# Design review: a nanobody against a Clostridium XkdX family protein

The starting design was a nanobody (VHH) that sat with all three CDR loops against a helical surface of its target, an XkdX family protein from Clostridium.

Target sequence: MTTMQTLLGNILRNRINAELKKETKDFTTIQETIDIFLAGDKITTEQYAEFTNLIAPTNAESTAS

Starting nanobody: QVQLVESGGGLVQAGDSLRLSCAASGRIDDVVLMGWFRQAPGKERERVASIVLRSGITDYADSVKGRFTISRDNAKRTLYLQMNTLKPEDTAVYYCAAKDEYGRRYWGQGTQVTVSS

In silico complex, binder last:
Amino acid sequence: MTTMQTLLGNILRNRINAELKKETKDFTTIQETIDIFLAGDKITTEQYAEFTNLIAPTNAESTAS
Amino acid sequence: QVQLVESGGGLVQAGDSLRLSCAASGRIDDVVLMGWFRQAPGKERERVASIVLRSGITDYADSVKGRFTISRDNAKRTLYLQMNTLKPEDTAVYYCAAKDEYGRRYWGQGTQVTVSS
Repeated sequence: MTTMQTLLGNILRNRINAELKKETKDFTTIQETIDIFLAGDKITTEQYAEFTNLIAPTNAESTAS
Repeated sequence: QVQLVESGGGLVQAGDSLRLSCAASGRIDDVVLMGWFRQAPGKERERVASIVLRSGITDYADSVKGRFTISRDNAKRTLYLQMNTLKPEDTAVYYCAAKDEYGRRYWGQGTQVTVSS
């Protein structure tokens, strides 16, 4: 894991945790950023799996919007 | 185990197009990222294009942007690389690659692409 992957992963984790604290959650932009970073090798597939698991309960609940 | 088999390589002239295919089989459910790499003689293997399987979001090396397009056919579990406006600098062995969520990377056998002037 590179220094860049560590830094970007920490930023993503912080954004996910902040979004999880909101009353109405929207991970659309965060998920796009996760995918862009994975495609460009800016995060690892292990980091990708971690972030997917953090978001998954919210996605399973489905939002009205 | 994931198995990857490339095809479609060959000898072409500068300016020509070529389409590479990669058939994926095995335990592909855990794969999250696929892509194409290339290695010219005496050089390190470099990433050419990648695609995130969940979303279809792609990334390209600067040297191929606007000329190469990565795509996939989920029904046939096939990854493609459309290579347009080929240059002699594109000459390399091209490898299909996959990464699973556990960090394991899988490679195909490679297919030779040779671009003559």

All structures and changes in binding described here were computed, not measured. Numbering runs sequentially along each chain rather than following an antibody scheme.

In CDR1, Val32 rested on target Thr45 and Tyr48, and Leu33 on target Leu38. CDR2 lay along the target from Gln31 to Gly40, with binder Arg54 forming a salt bridge and Ser55 a hydrogen bond to target Asp35. CDR3 held target Thr45 through Lys99 and the backbones of Asp100 and Gly103.

## Candidate 1: aspartate 59 to glutamine, glycine 103 to lysine

The predicted call on this pair was far worse, and the starting design was kept. Binder Asp59 had rested on target Ala39 and Gly40, and binder Gly103 had hydrogen-bonded to target Thr45. The candidate could not be placed reliably. Lysine may have crowded a close backbone approach, but neither mutation was tested alone.

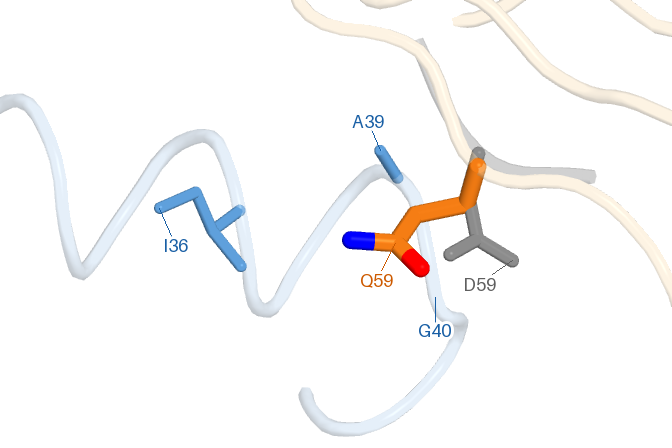
Aspartate 59 to glutamine near target Ile36, Ala39 and Gly40, with the old side chain gray, the new one orange and target residues blue. Throughout, dashed lines are the polar contacts of just the one model drawn; only those that persist from model to model count as bonds in the text.

## Candidate 2: isoleucine 28 to threonine, valine 32 to leucine, isoleucine 57 to arginine

With these installed, the nanobody was predicted to be a superior binder, and all three were carried forward. Binder position 28 stayed off the interface, Leu32 kept target Thr45 and Tyr48, and Arg57 kept target Asp35 and Ile36. Binder Val52 traded target Asp35 for Tyr48. Arginine may have suited the acidic Asp35, or leucine filled more space, but the credit could not be divided.

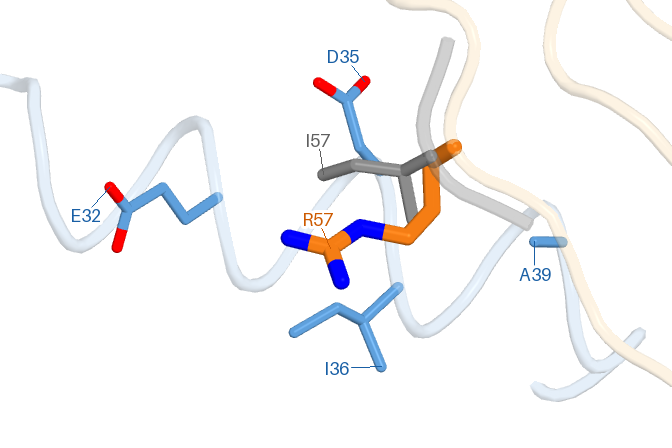
Isoleucine 57 to arginine, with target Glu32, Asp35, Ile36 and Ala39.

## Candidate 3: lysine 99 to aspartate, glutamate 101 to lysine

Applied to the best design so far, these charge reversals favored predicted binding, and both were kept. Binder Lys99 had leaned on target Thr45, which Asp99 only grazed. Binder position 101 brushed target Thr45, Glu46 and Ala49 before and after. Lysine may have been a better neighbor for Glu46, though such faint contacts did not explain the gain.

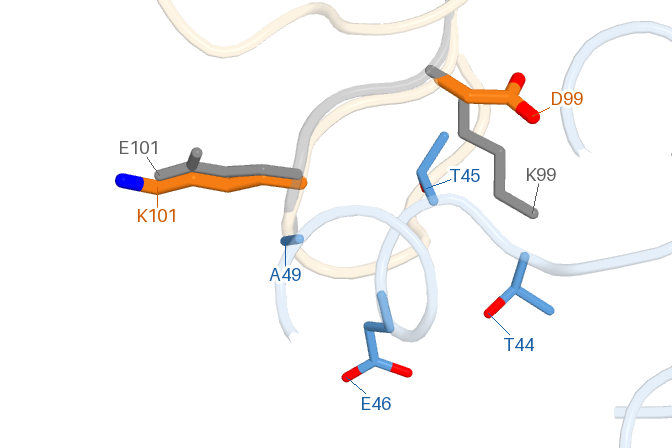
Glutamate 101 to lysine and lysine 99 to aspartate, with target Thr44, Thr45, Glu46 and Ala49.

## Candidate 4: aspartate 29 to serine, arginine 104 to asparagine

The computed call was no real difference, so neither mutation was adopted. Neither position touched the target steadily before or after, which probably made their charges dispensable.

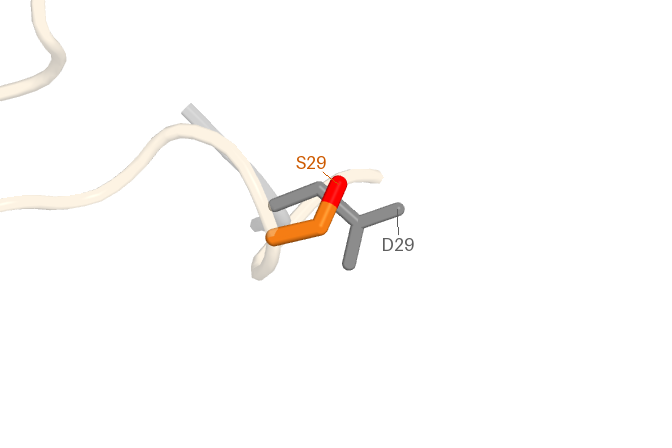
Aspartate 29 to serine, with no target residue close enough to draw.

## Candidate 5: serine 55 to glycine, glycine 103 to phenylalanine

Carrying this pair, the nanobody was modelled as a far inferior binder. Binder Gly55 lacked the hydroxyl that had bonded to target Asp35. Binder Phe103 pressed against target Thr45, Glu46 and Ala49, where glycine had by then only skimmed the first two. Meanwhile, binder Asp100 lost its backbone hydrogen bond to target Thr45, and binder Leu32 and Val52 left target Thr45 and Tyr48, respectively. The ring may have wedged the surfaces apart.

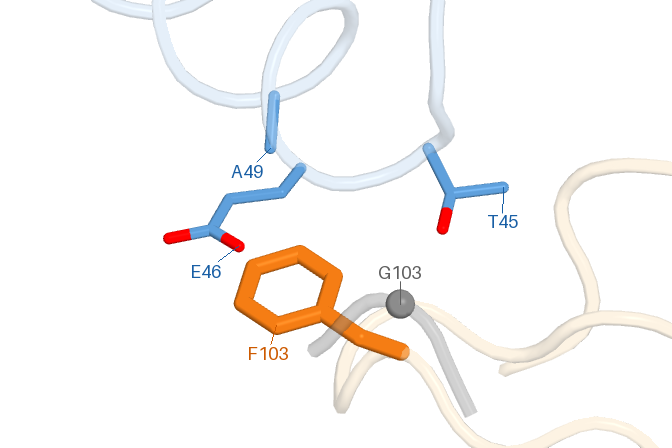
Glycine 103 to phenylalanine, with target Thr45, Glu46 and Ala49.

## Candidate 6: methionine 34 to glutamate, arginine 104 to aspartate

These mutations were roughly binding-neutral in the prediction and were set aside. Both positions remained without stable target contact, so the added acids apparently had little to act on.

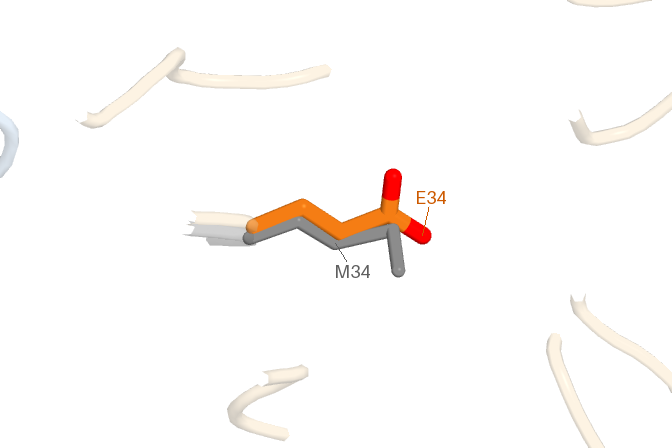
Methionine 34 to glutamate, with no target residue in drawing range.

## Candidate 7: arginine 57 to lysine, aspartate 100 to methionine, arginine 105 to tyrosine

The predicted verdict was far worse. Binder Arg57 had lain on target Asp35 and Ile36, Asp100 had bonded to target Thr45, and Arg105 had lacked a steady partner. No dependable arrangement emerged for the candidate, leaving the cause unresolved.

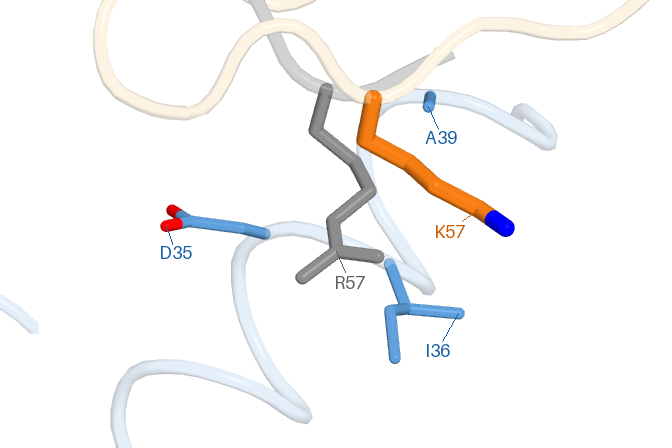
Arginine 57 to lysine, with target Asp35, Ile36 and Ala39.

## Candidate 8: leucine 33 to phenylalanine, aspartate 59 to leucine

With both in place, the nanobody was expected to be an inferior binder. Binder Phe33 added target Ala39 to its Leu38 contact, while Leu59 kept target Ala39 but lost Gly40. Binder framework residue Arg47 lost its hydrogen bond to the Ala39 backbone, and binder Asp99 came near the like-charged target Asp41. These costs seemingly outweighed a salt bridge from binder Arg105 to Asp41 and a backbone hydrogen bond from binder Gly103 to target Thr45.

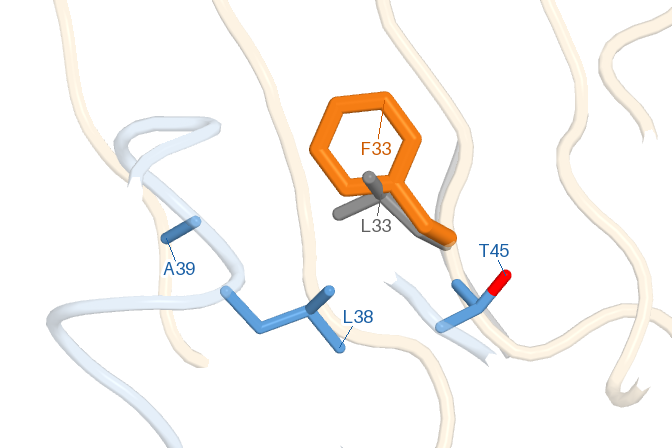
Leucine 33 to phenylalanine, with target Leu38, Ala39 and Thr45.

## Candidate 9: leucine 32 to glycine, arginine 54 to tyrosine, glycine 103 to arginine

This set strongly disfavored predicted binding and left the nanobody's placement uncertain. Binder Leu32 had rested on target Thr45, while Arg54 by then only grazed target Tyr48 and Thr52. Removing the leucine while adding bulk at binder position 103 may have spoiled the fit around Thr45.

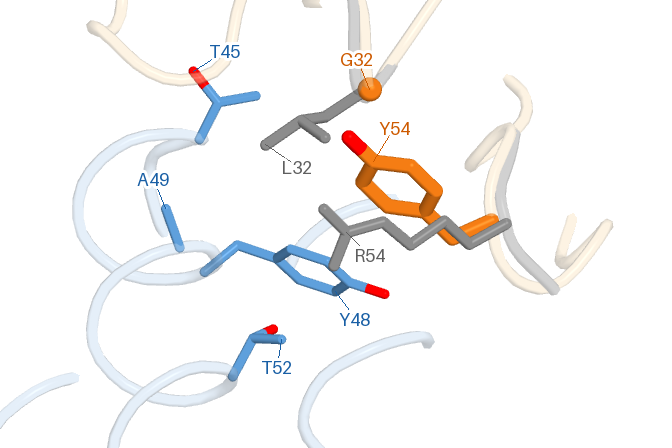
Arginine 54 to tyrosine and leucine 32 to glycine, laid onto the earlier design's pose, with target Thr45, Tyr48, Ala49 and Thr52.

## Candidate 10: aspartate 29 to serine, glycine 56 to serine, arginine 104 to asparagine

The modelled call was about the same, and nothing was carried forward. This was candidate 4 plus a serine at binder position 56, which likewise had no lasting target contact.

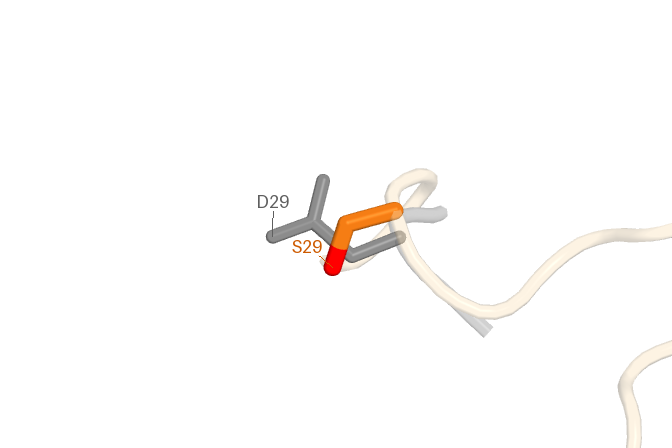
Aspartate 29 to serine, with no target residue near enough to show.

## Candidate 11: leucine 32 to valine, leucine 33 to tyrosine, arginine 57 to histidine

With these mutations, the nanobody was predicted to be a poorer binder. Binder Val32 added target Tyr48, Tyr33 added target Ala39 and a hydrogen bond to Asp41, and His57 retained target Asp35 and Ile36. Binder Arg47 exchanged its bond to the Ala39 backbone for a salt bridge with Asp41. Losing that bond or the charge at position 57 may have mattered, but the contacts gave no clear answer.

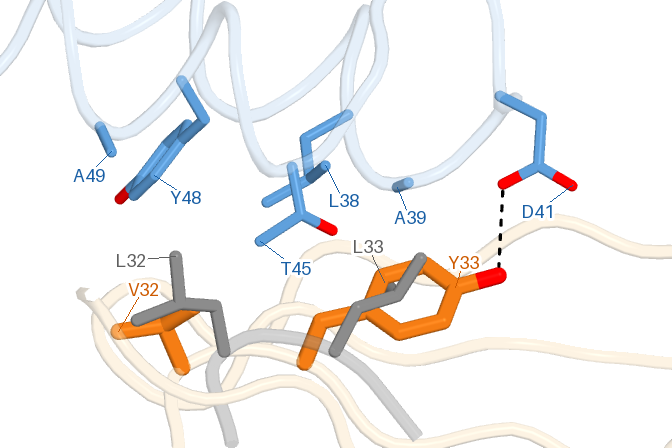
Leucine 33 to tyrosine and leucine 32 to valine, with target Leu38, Ala39, Asp41, Thr45 and Tyr48.

## Candidate 12: aspartate 29 to serine, arginine 57 to isoleucine, aspartate 99 to lysine

Applied to the best design so far, these heavily disfavored computed binding. Binder Ile57 still met target Asp35 and Ile36, Lys99 settled onto target Thr45, and Leu32 gained target Tyr48, so lost packing was no explanation. Since Ser29 had appeared in neutral candidates, the two reversions were the likelier cause, perhaps through charge.

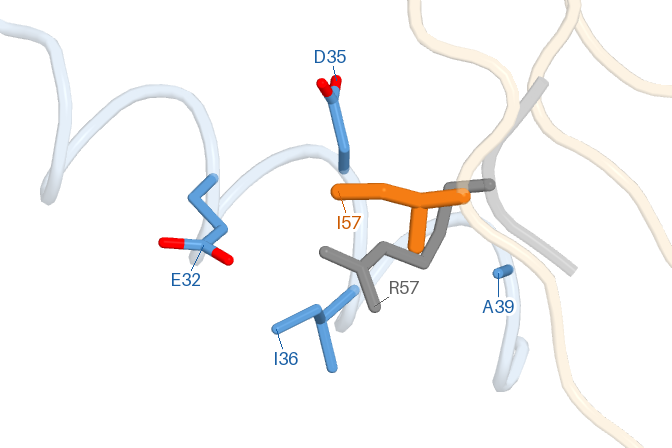
Arginine 57 to isoleucine, with target Glu32, Asp35, Ile36 and Ala39.

## Candidate 13: serine 55 to aspartate, arginine 57 to leucine, arginine 105 to glycine

The predicted call was far worse, with no trustworthy model of the complex. Binder Ser55 and Arg57 had both met target Asp35, whereas Arg105 had no steady contact. Adding an acid beside Asp35 while removing a positive charge plausibly caused repulsion.

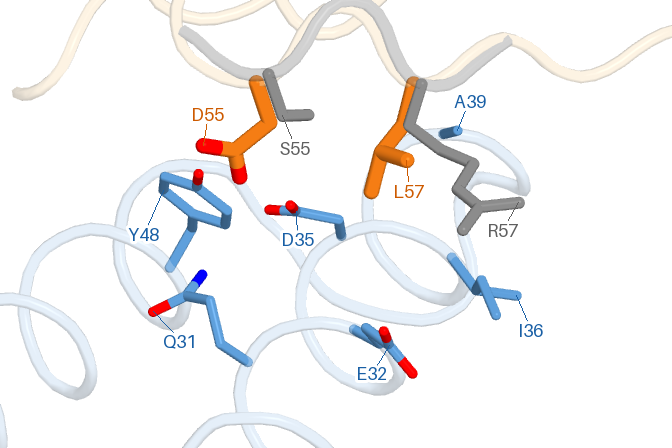
Arginine 57 to leucine and serine 55 to aspartate, laid onto the earlier design's pose, with target residues including Glu32, Asp35 and Ile36.

## Candidate 14: aspartate 99 to arginine, arginine 104 to glutamate

With this pair installed, the nanobody was modelled as an inferior binder. Binder Arg99 lay against target Thr45, which aspartate had hardly reached, and position 104 stayed off the interface. Earlier neutral candidates had tolerated even an acid at 104, so suspicion fell on Arg99, though its contact did not reveal why.

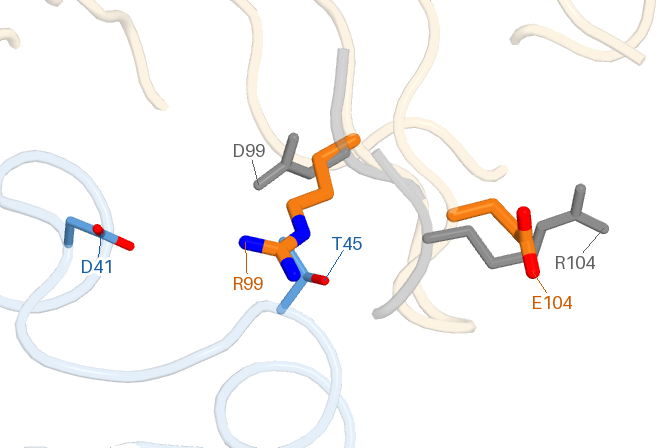
Aspartate 99 to arginine and arginine 104 to glutamate, with target Asp41 and Thr45.

## Candidate 15: arginine 54 to lysine, arginine 105 to aspartate

Together these sharply disfavored predicted binding, and the nanobody found no convincing position. Binder Arg54 had only brushed target Tyr48 and Thr52, and Arg105 had held no stable contact, leaving so large a loss unexplained. Repulsion between binder Asp105 and target Asp41 was one possibility.

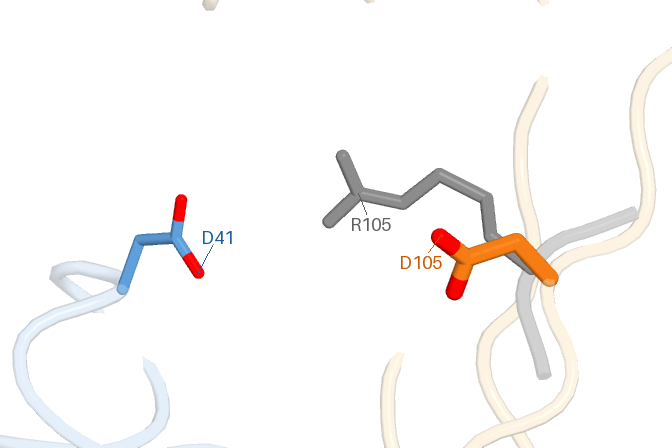
Arginine 105 to aspartate, laid onto the earlier design's pose, with target Asp41.

## Candidate 16: leucine 32 to glutamine, glycine 103 to phenylalanine

The computed verdict was far worse. Binder Gln32 lost leucine's contact with target Thr45, while Phe103 again covered target Thr45, Glu46 and Ala49. As in candidate 5, binder Val52 left target Tyr48 and binder Asp100 lost its bond to Thr45. The repetition pointed toward the ring without isolating it.

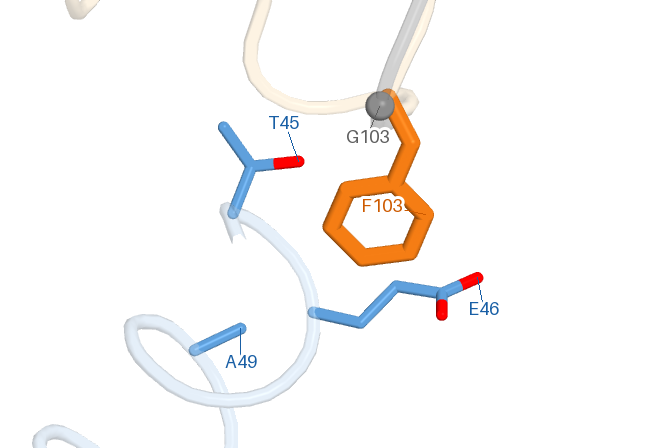
Glycine 103 to phenylalanine, with the old binder laid onto the new pose beside target Thr45, Glu46 and Ala49.

## Candidate 17: leucine 33 to tyrosine, valine 52 to threonine

So mutated, the nanobody was predicted to be a roughly equivalent binder, and the pair was not kept. Binder Tyr33 and Arg57 gained target Ala39, while Thr52 kept target Leu38 and Ala39 but lost Asp35 and Tyr48. Binder Arg47 moved its hydrogen bond from the target backbone at Ala39 to Gly40. Binder Ser55 lost its bond to Asp35, and binder Asp99 approached target Asp41. Gains and losses apparently balanced.

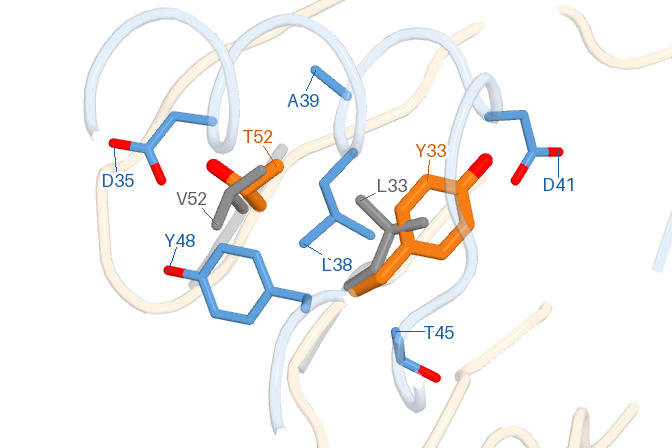
Valine 52 to threonine and leucine 33 to tyrosine, with target Asp35, Leu38, Ala39, Asp41, Thr45 and Tyr48.

## Candidate 18: aspartate 99 to asparagine, aspartate 100 to threonine

Applied to the best design so far, these disfavored modelled binding. Binder Asn99 made fuller contact with target Thr45, and binder Thr100 preserved the backbone hydrogen bond to it. The contacts did not account for the decline, which may have reflected altered loop shape or charge.

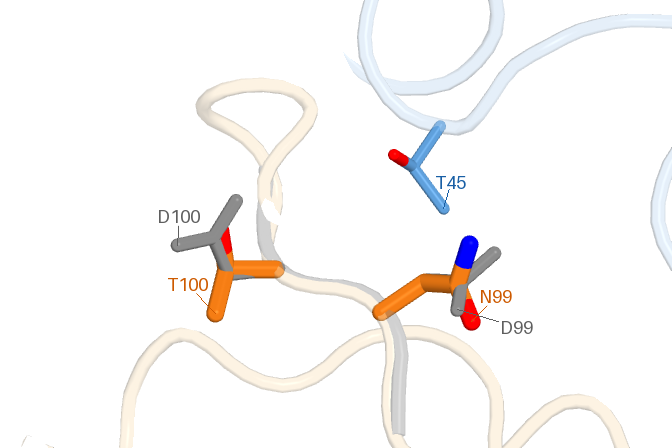
Aspartate 100 to threonine and aspartate 99 to asparagine, with target Thr45.

## The best design and what the predictions favored

Candidate 3 was the best overall, with far better predicted binding than the start. It carried isoleucine 28 to threonine, valine 32 to leucine, isoleucine 57 to arginine, lysine 99 to aspartate and glutamate 101 to lysine.

Final nanobody: QVQLVESGGGLVQAGDSLRLSCAASGRTDDVLLMGWFRQAPGKERERVASIVLRSGRTDYADSVKGRFTISRDNAKRTLYLQMNTLKPEDTAVYYCAADDKYGRRYWGQGTQVTVSS

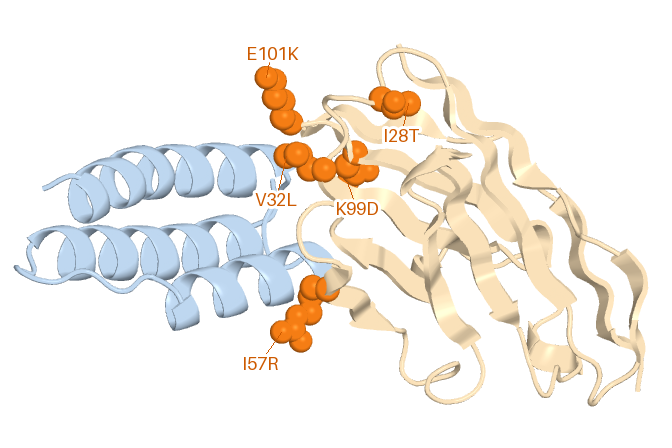
The whole final complex, with the target pale blue, the binder pale orange and side chains that differ from the start as orange spheres.

The predictions favored a confidently modelled interface built on aliphatic side chains: binder Leu32 on target Thr45, Leu33 on target Leu38, and Val52 among target Asp35, Leu38, Ala39 and Tyr48. Polar residues surrounded them. Binder Arg47 and Ser50 hydrogen-bonded to the backbone of target Ala39, and binder Asp59 rested on target Ala39 and Gly40. Target Asp35 was best met by a small hydroxyl at binder position 55 and arginine at 57.

In CDR3, the predictions favored aspartate at 99 paired with lysine at 101, glycine at 103, and the backbone hydrogen bond from Asp100 to target Thr45. They argued against bulk at 103, a positive residue at 99, an acid at 55, and glycine or glutamine at 32. Every candidate replacing binder Arg54 or Arg105 also fared far worse, whereas positions 29, 34, 56 and 104 appeared tolerant. Because mutations always came in groups, each preference remained an inference, but extra contacts alone were a poor guide to predicted binding.